Biochemist: The target is the bacterial citrate lyase acyl carrier protein: MNIKKQAISGTLLSNDCLVAIEPGDGDIEIQIESIVKDAFGDQIEKAIREKLSEMNIVSCRVKIEDKGALDCTIKARVEVAVNRSYE

The starting nanobody, numbered sequentially along its chain, is: DVQLVESGGGLVQPGGSLRLSCAASGRSISNDIMGWFRQAPGKAREFVVAIESDGTTDDAVSLEGRFTISRDNAKNTVYLQINSLRPEDTAVYYCASVGAVRGSRGGELEFKEYWGQGTLVTVSS

Predicted structure:
């Protein structure tokens, strides 16, 4: 599956996140901004990469702005953004 | 210069209904997350409802479904329908948009928020 266009998902609320995705150059690049980045940045990246792998995405750029979202919320927002990016 | 302009606020009686509009200019909202927030005097701004680019909506559970957002991308406008108005709904209502933009050439993606100046809704007998 190929990311075809930029798409975003999420909210501005606490304990949620904003996710944007766009086409990549043959790999996955992830930008993380998070109020808990120092403590949980690796976990946030892992959650994003796990969801992308599950959806068979091998090339994209992702930006996440996290305000304390649970991993399951992050994964849901990534999935929604990917689905919106196909069209 | 992106601008969001709210309109439709005013004085209404409890139990009444009101429709707010938010006209956007300077940027297409078709790919943005659009939302309504409100701020009562002396209180923090709070989330009311949002609508995403595919029409998916999310509303604050405490508002019991009385607030409905819709969008008309051809008019670059979002709406807020408020039903069964209560005195505690008295607030300034703000329209907001969130989009992803790229800064400089080859730069990072950024989320950009735009906010309107707000429109006052007063609910009293």
């Amino acid at each position: 599956m190929n990311i075809k266009k930029q798409a975003i998902s999420g909210t501005l609320l606490s304990n949620d996140c904003l996710v944007a995705i766009e086409p990549g150059d043959g790999d996955i690049e992830i930008q993380i901004e998070s109020i808990v980045k120092d403590a949980f940045g690796d976990q946030i990246e892992k959650a994003i990469r796990e969801k992308l792998s599950e959806m068979n995405i091998v090339s994209c750029r992702v930006k996440i702005e996290d305000k304390g979202a649970l991993d399951c919320t992050i994964k849901a927002r990534v999935e929604v953004a990917v689905n919106r990016s196909y069209e | 210069d992106v601008q969001l302009v709210e309109s439709g606020g005013g004085l209404v009686q409890p139990g009444g209904s009101l429709r707010l509009s938010c006209a956007a200019s300077g940027r297409s909202i078709s790919n943005d997350i659009m939302g309504w927030f409100r701020q009562a005097p002396g209180k923090a701004r709070e989330f009311v409802v949002a609508i995403e680019s595919d029409g998916t909506t999310d509303d604050a559970v405490s508002l019991e479904g009385r607030f409905t957002i819709s969008r008309d991308n051809a008019k670059n406008t979002v709406y807020l329908q408020i039903n069964s108005l209560r005195p505690e709904d008295t607030a300034v209502y703000y329209c907001a948009s969130v989009g992803a933009v790229r800064g400089s050439r080859g730069g990072e993606l950024e989320f950009k928020e735009y906010w309107g100046q707000g429109t006052l809704v007063t609910v009293s007998s």

Structural biologist: The structures are all computed, so every effect on binding is a prediction rather than a measurement.

Biochemist: In the first round, do the nanobody mutations p.Asp54Tyr and p.Leu109Val disrupt association with the target?

Structural biologist: Yes, predicted association is severely disrupted. In the parent, the best design so far, CDR2's Asp54 forms a salt bridge with target Arg84. CDR3's Leu109 rests against target Glu22 and Lys63, and its backbone hydrogen-bonds to target Gln31 and Lys63. Tyrosine removes the charge and valine shortens the reach, but the mutant has no reliable placement, and either could be responsible.

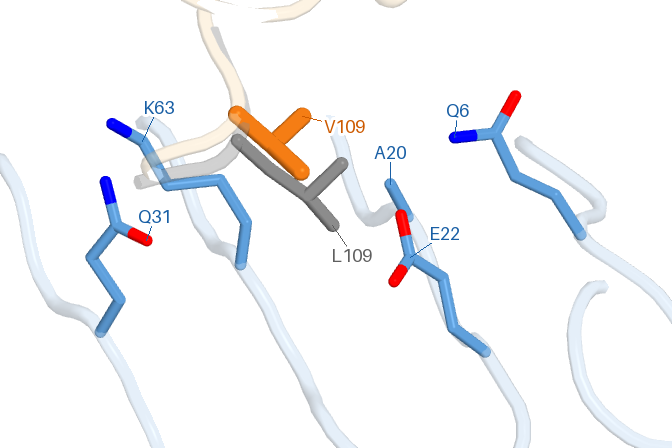
The p.Leu109Val site, with the old side chain gray, the new one orange, and target residues including Glu22, Gln31 and Lys63 blue. The close-ups each come from a single predicted structure, whose polar contacts are dashed; the text follows the consensus of the predictions, so the two can differ.

Biochemist: In the model, do p.Leu109Met and p.Phe111Leu tighten or loosen the complex?

Structural biologist: Neither; the modelled complex is about as tight, so the parent stays. CDR3's Phe111 lies across target strand residues Leu18, Val19, Ala20, Lys63 and Glu65. Leucine gives up Val19 and Lys63 but reaches Ile8. Met109 trades the contacts with target Gln31 and Lys63 for Gln6, Ala20, Ile21 and Val62. Gains and losses may cancel.

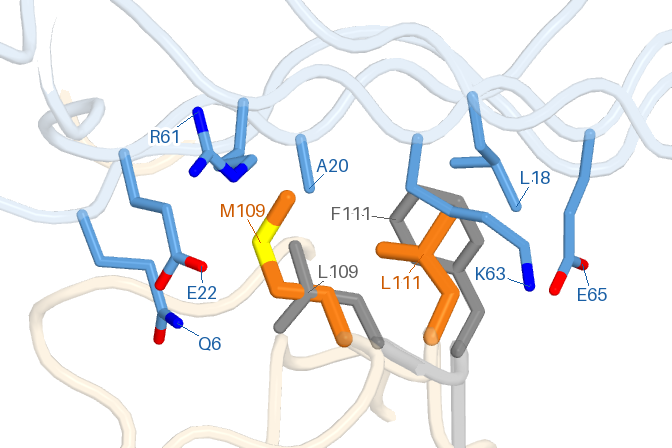
Mutations p.Leu109Met and p.Phe111Leu near target Leu18, Ala20, Glu22, Lys63 and Glu65.

Biochemist: Does the nanobody bind better with p.Asp32Tyr?

Structural biologist: No, predicted binding is about the same. Asp32 in CDR1 only grazes target Ile8, and tyrosine finds no lasting partner. Contacts appear elsewhere, including a salt bridge from nanobody Glu52 to target Arg77, without evident benefit.

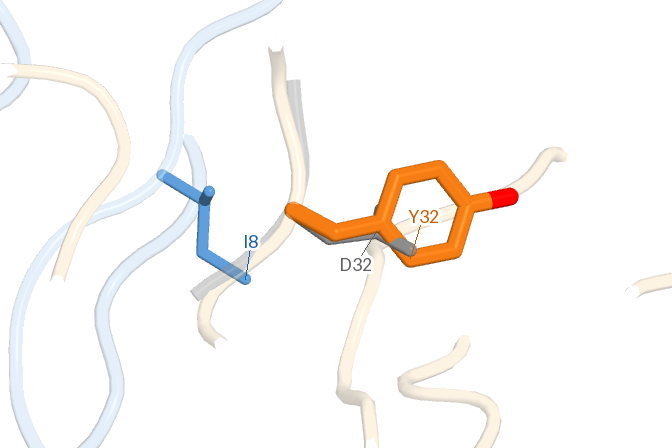
Mutation p.Asp32Tyr beside target Ile8.

Biochemist: Tell me what p.Asp32Met does to affinity.

Structural biologist: It leaves predicted affinity essentially unchanged. Methionine also makes no consistent contact with the target. Acidic, aromatic and flexible nonpolar side chains fare alike, suggesting that this position contributes little.

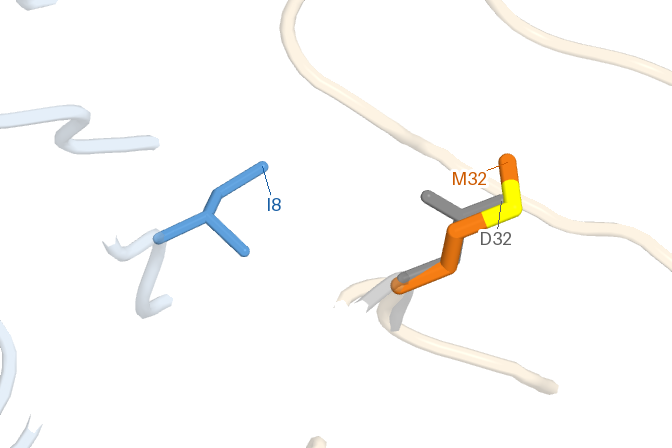
Mutation p.Asp32Met beside target Ile8.

Biochemist: Does p.Glu52Leu disrupt association?

Structural biologist: Yes, predicted association is disrupted, and the binding geometry becomes uncertain. Glu52 in CDR2 hydrogen-bonds to the backbone of target Gly10, in a loop, and pairs with Arg84, on a helix. Leucine's side chain can do neither, which probably explains the loss.

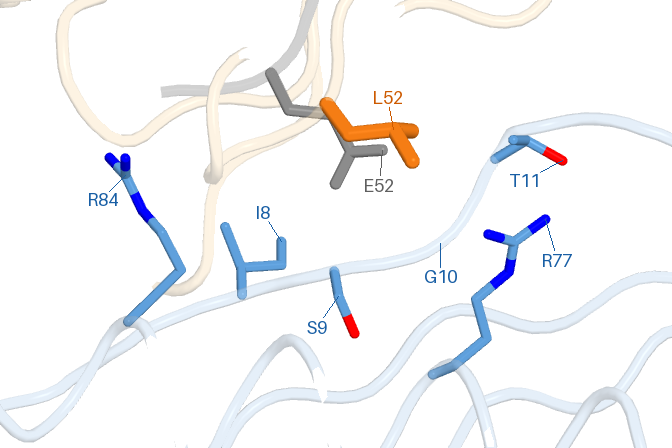
Mutation p.Glu52Leu near target Gly10, Arg77 and Arg84.

Biochemist: Does p.Phe111Tyr tighten or loosen the modelled complex?

Structural biologist: It loosens it greatly. Tyrosine adds only a hydroxyl to the ring lying on target Leu18, Val19 and Ala20. That partly nonpolar patch may have neither room nor a hydrogen-bond partner for it, though the mutant is too poorly positioned to check.

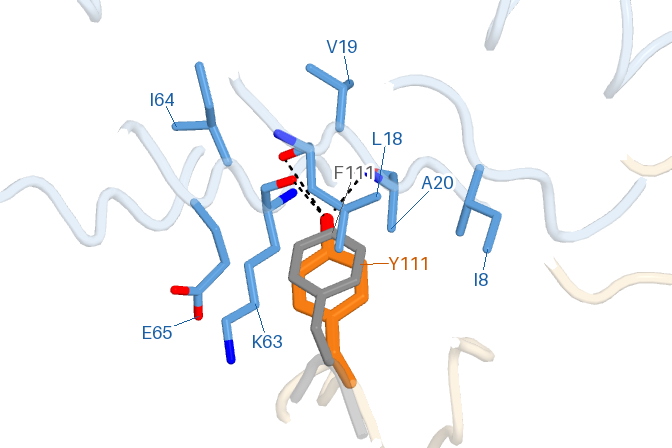
Mutation p.Phe111Tyr near target Leu18, Val19, Ala20, Lys63 and Glu65.

Biochemist: Is binding better with p.Leu109Tyr and p.Phe111Tyr together?

Structural biologist: No, it is predicted to be far worse, with no dependable arrangement of the complex. Both nonpolar residues facing the target's strands become large rings with polar tips. Tyr111 is already very damaging alone, so this says little about Tyr109.

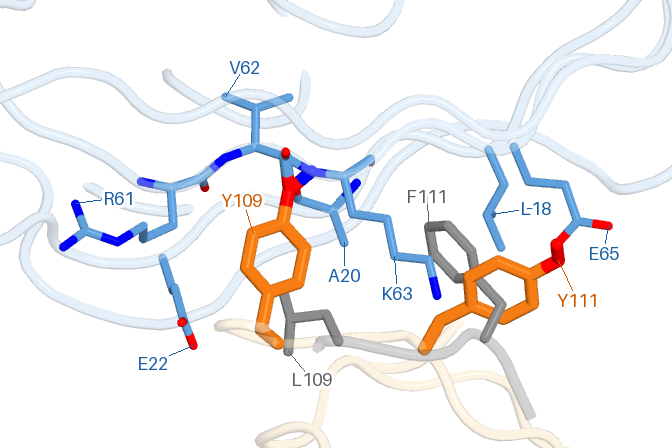
Mutations p.Leu109Tyr and p.Phe111Tyr near target Leu18, Ala20, Glu22 and Lys63.

Biochemist: Tell me what p.Leu109Thr with p.Glu113Asp does to affinity.

Structural biologist: The pair lowers predicted affinity and leaves the docking unresolved. CDR3's Glu113 touches target Leu12 while sitting near the like-charged Glu65. Aspartate keeps that charge with less reach, and threonine is shorter and more polar than Leu109. Either could cost packing.

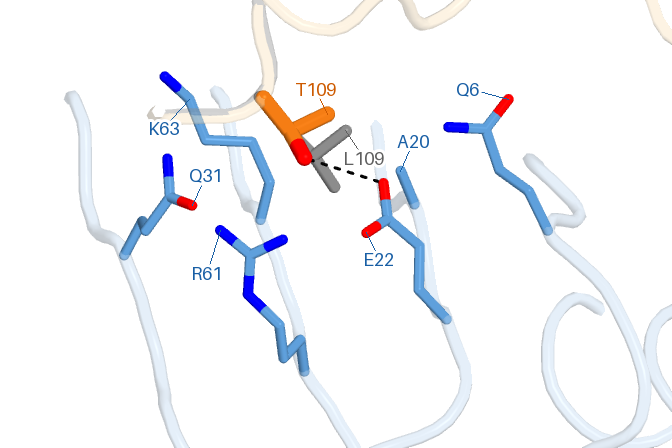
The p.Leu109Thr site near target Glu22, Gln31 and Lys63.

Biochemist: Do p.Asp58His and p.Gly107Ser disrupt association?

Structural biologist: No, predicted association is promoted, and this becomes the parent. In CDR2, Asp58 only brushes target Thr11, whereas histidine settles against it. In CDR3, Gly107 has no stable contact, while serine lightly touches target Gln31 and Arg61. Nanobody Phe111 also reaches target Ile8. The ring may add packing and serine may steady the loop, but their contributions cannot be separated.

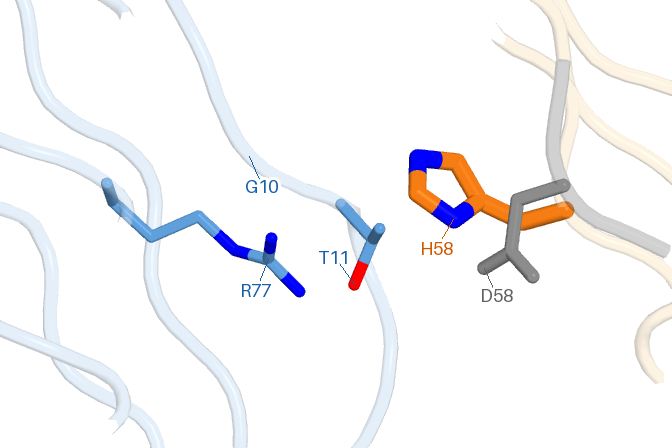
The p.Asp58His site near target Gly10, Thr11 and Arg77.

Biochemist: On that parent, do p.Glu52Lys and p.Arg102Trp tighten or loosen the modelled complex?

Structural biologist: They loosen it drastically, leaving no trustworthy structure. Lysine puts a positive charge where Glu52 pairs with target Arg84. Tryptophan removes the salt bridge from CDR3's Arg102 to target Glu22, though also a possible repulsion from Arg61. The charge reversal is a plausible cause, but it is not isolated.

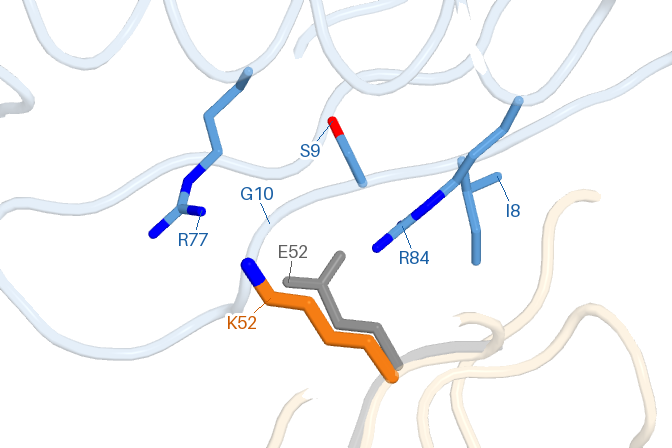
The p.Glu52Lys site near target Gly10, Arg77 and Arg84.

Biochemist: Does the nanobody bind better with p.Asp54Gly and p.Ser107Gly?

Structural biologist: No, far worse in the prediction, and its placement is unclear. Gly54 cannot bridge to target Arg84, and Gly107 gives up serine's light touch on target Gln31 and Arg61. The starting design docks with Gly107, so I suspect the lost aspartate, without proof.

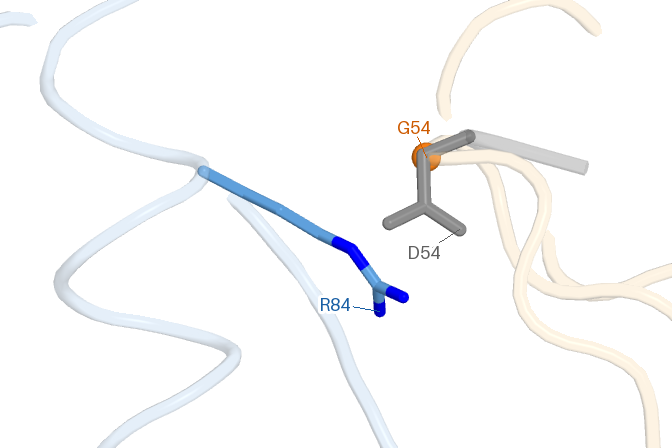
The p.Asp54Gly site beside target Arg84.

Biochemist: Tell me what p.Ser53Arg does to affinity.

Structural biologist: It lowers predicted affinity. Ser53 in CDR2 just skims target Arg84. Arginine hydrogen-bonds to that residue's backbone and gains a salt bridge to target Glu87, but also approaches the positive Lys5. Repulsion, or the cost of ordering a long side chain, may outweigh the new bonds.

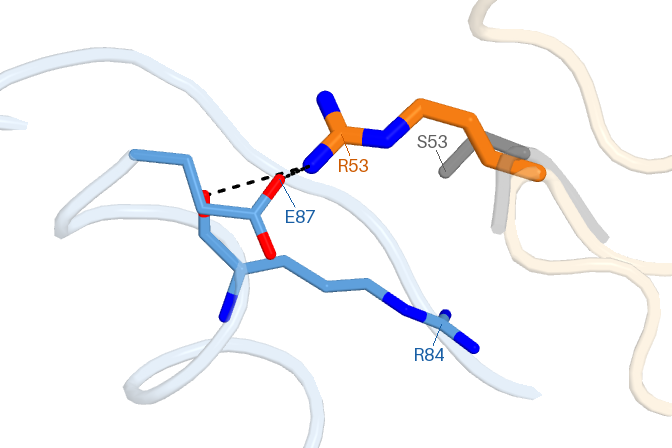
Mutation p.Ser53Arg near target Arg84 and Glu87.

Biochemist: Does p.Phe111Ile disrupt association?

Structural biologist: No, predicted association is strongly promoted, and this is the new parent. Isoleucine loses target Val19 but keeps Ile8, Leu18, Ala20, Lys63 and Glu65, while nanobody Leu109 gains target Ala20, Ile21 and Val62. A compact, branched side chain may let CDR3 sit more snugly. Leu111 with Met109 makes similar contacts without benefit, so exact shape or the surrounding mutations probably matter too.

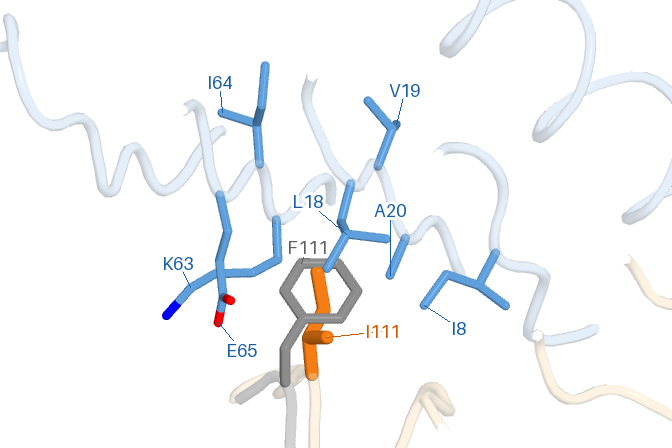
Mutation p.Phe111Ile near target Ile8, Leu18, Ala20, Lys63 and Glu65.

Biochemist: With Ile111 in place, does p.Ala100Leu tighten or loosen the modelled complex?

Structural biologist: It loosens it. Ala100 in CDR3 rests on target Gln6, and leucine extends to Ala7, Ile8 and Ala20 as well. However, nanobody Leu109 loses target Val62. The added bulk may disturb the neighboring fit more than it helps.

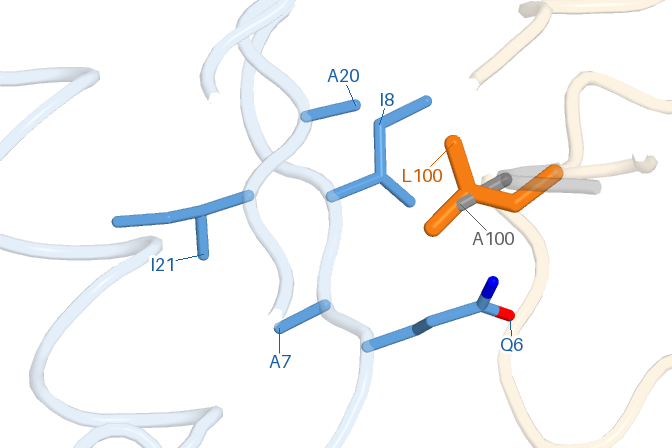
Mutation p.Ala100Leu near target Gln6, Ala7, Ile8 and Ala20.

Biochemist: Is binding better with p.Glu52Asp and p.Arg102Thr?

Structural biologist: No, predicted binding is about the same, so neither is kept. Asp52 retains the salt bridge to target Arg84 but loses the hydrogen bond to Gly10, and nanobody His58 leaves target Thr11. Thr102 exchanges the bridge to target Glu22 for a hydrogen bond to Gln6, and removes the positive charge near Arg61.

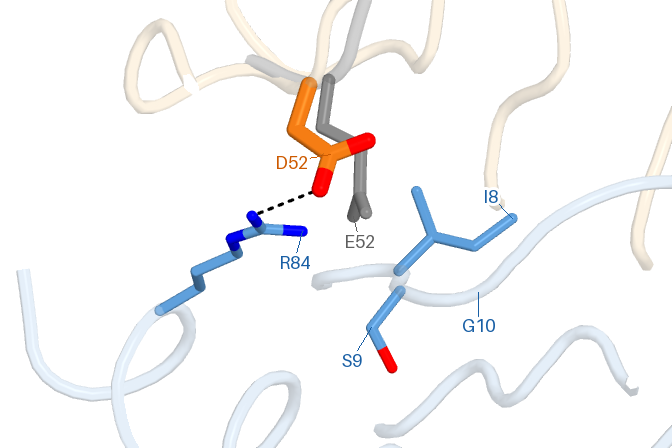
The p.Glu52Asp site near target Ile8, Ser9, Gly10 and Arg84.

Biochemist: Tell me what p.Glu52Asp alone does to affinity.

Structural biologist: It lowers predicted affinity. The bridge to target Arg84 survives, but the Gly10 hydrogen bond goes, and nanobody Ile33 and His58 lose target Gly10 and Thr11, respectively. Aspartate seems too short to hold both helix and loop. By comparison, Thr102 appears to offset this cost in the previous round.

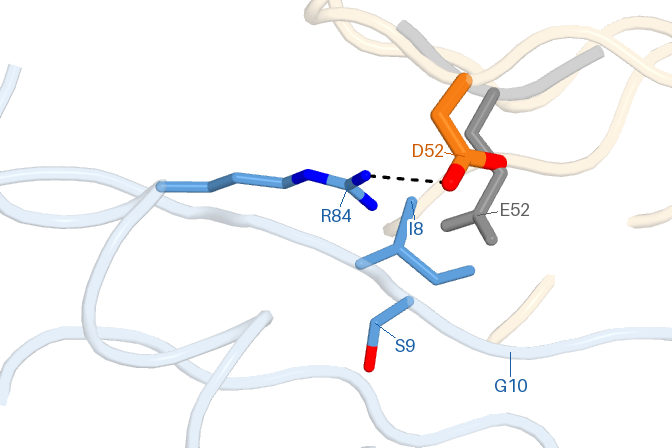
Mutation p.Glu52Asp near target Gly10 and Arg84.

Biochemist: Do p.Glu52Asp and p.Ser53Arg together disrupt association?

Structural biologist: Yes, predicted association is disrupted. Asp52 again pairs with target Arg84 but misses Gly10, and nanobody His58 loses target Thr11. Arg53 bridges to target Glu87 while lying near the positive Lys5 and Arg84. Each mutation is unfavorable separately, and combining them brings no rescue.

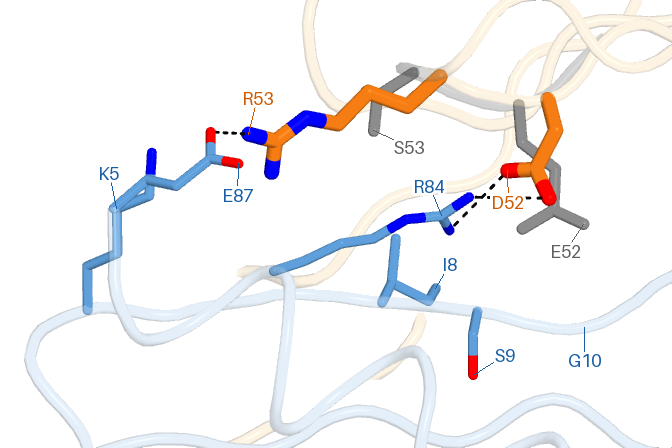
Mutations p.Glu52Asp and p.Ser53Arg near target Lys5, Gly10, Arg84 and Glu87.

Biochemist: Which design is best overall?

Structural biologist: The one carrying p.Asp58His, p.Gly107Ser and p.Phe111Ile. It is predicted to bind far better than the start, with moderate confidence in the interface. Its sequence is: DVQLVESGGGLVQPGGSLRLSCAASGRSISNDIMGWFRQAPGKAREFVVAIESDGTTHDAVSLEGRFTISRDNAKNTVYLQINSLRPEDTAVYYCASVGAVRGSRGSELEIKEYWGQGTLVTVSS

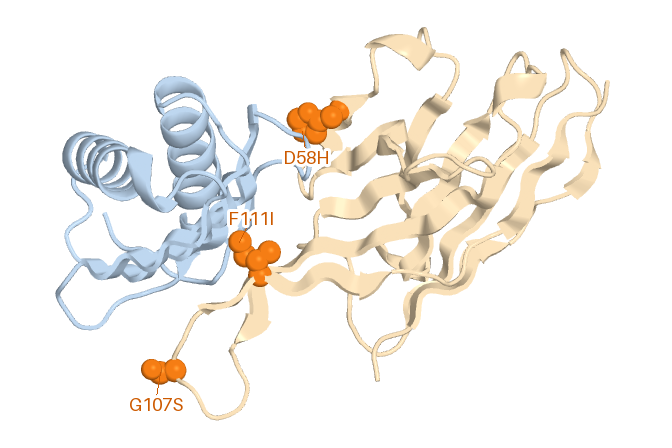
The final complex, with the target pale blue, the nanobody pale orange, and side chains that differ from the start as orange spheres.

Biochemist: What does this target want from a binder?

Structural biologist: The predictions favor compact nonpolar side chains on its strands: nanobody Ile111 against target Ile8, Leu18 and Ala20, with Leu109 alongside on Ala20, Ile21 and Val62. They also favor acids facing target Arg84: glutamate at nanobody position 52, long enough to reach the Gly10 backbone too, and probably aspartate at 54.

Nanobody His58, against target Thr11, and Ser107, whose backbone hydrogen-bonds to target Arg61 in the final model, are favored as a pair. Nanobody Ile33, Phe37, Phe47 and Val98 add nonpolar contacts along the target's stretch from Ile8 to Leu13, though their importance is untested. Nanobody position 32 looks permissive, and 102 can take threonine, at least alongside Asp52.

On the nanobody, the predictions argue against tyrosine at 111, leucine's bulk at 100, arginine at 53, and shortening or removing the acid at 52. Extra contacts appear worthwhile only when they preserve the CDR3 fit and the charge pairing at target Arg84.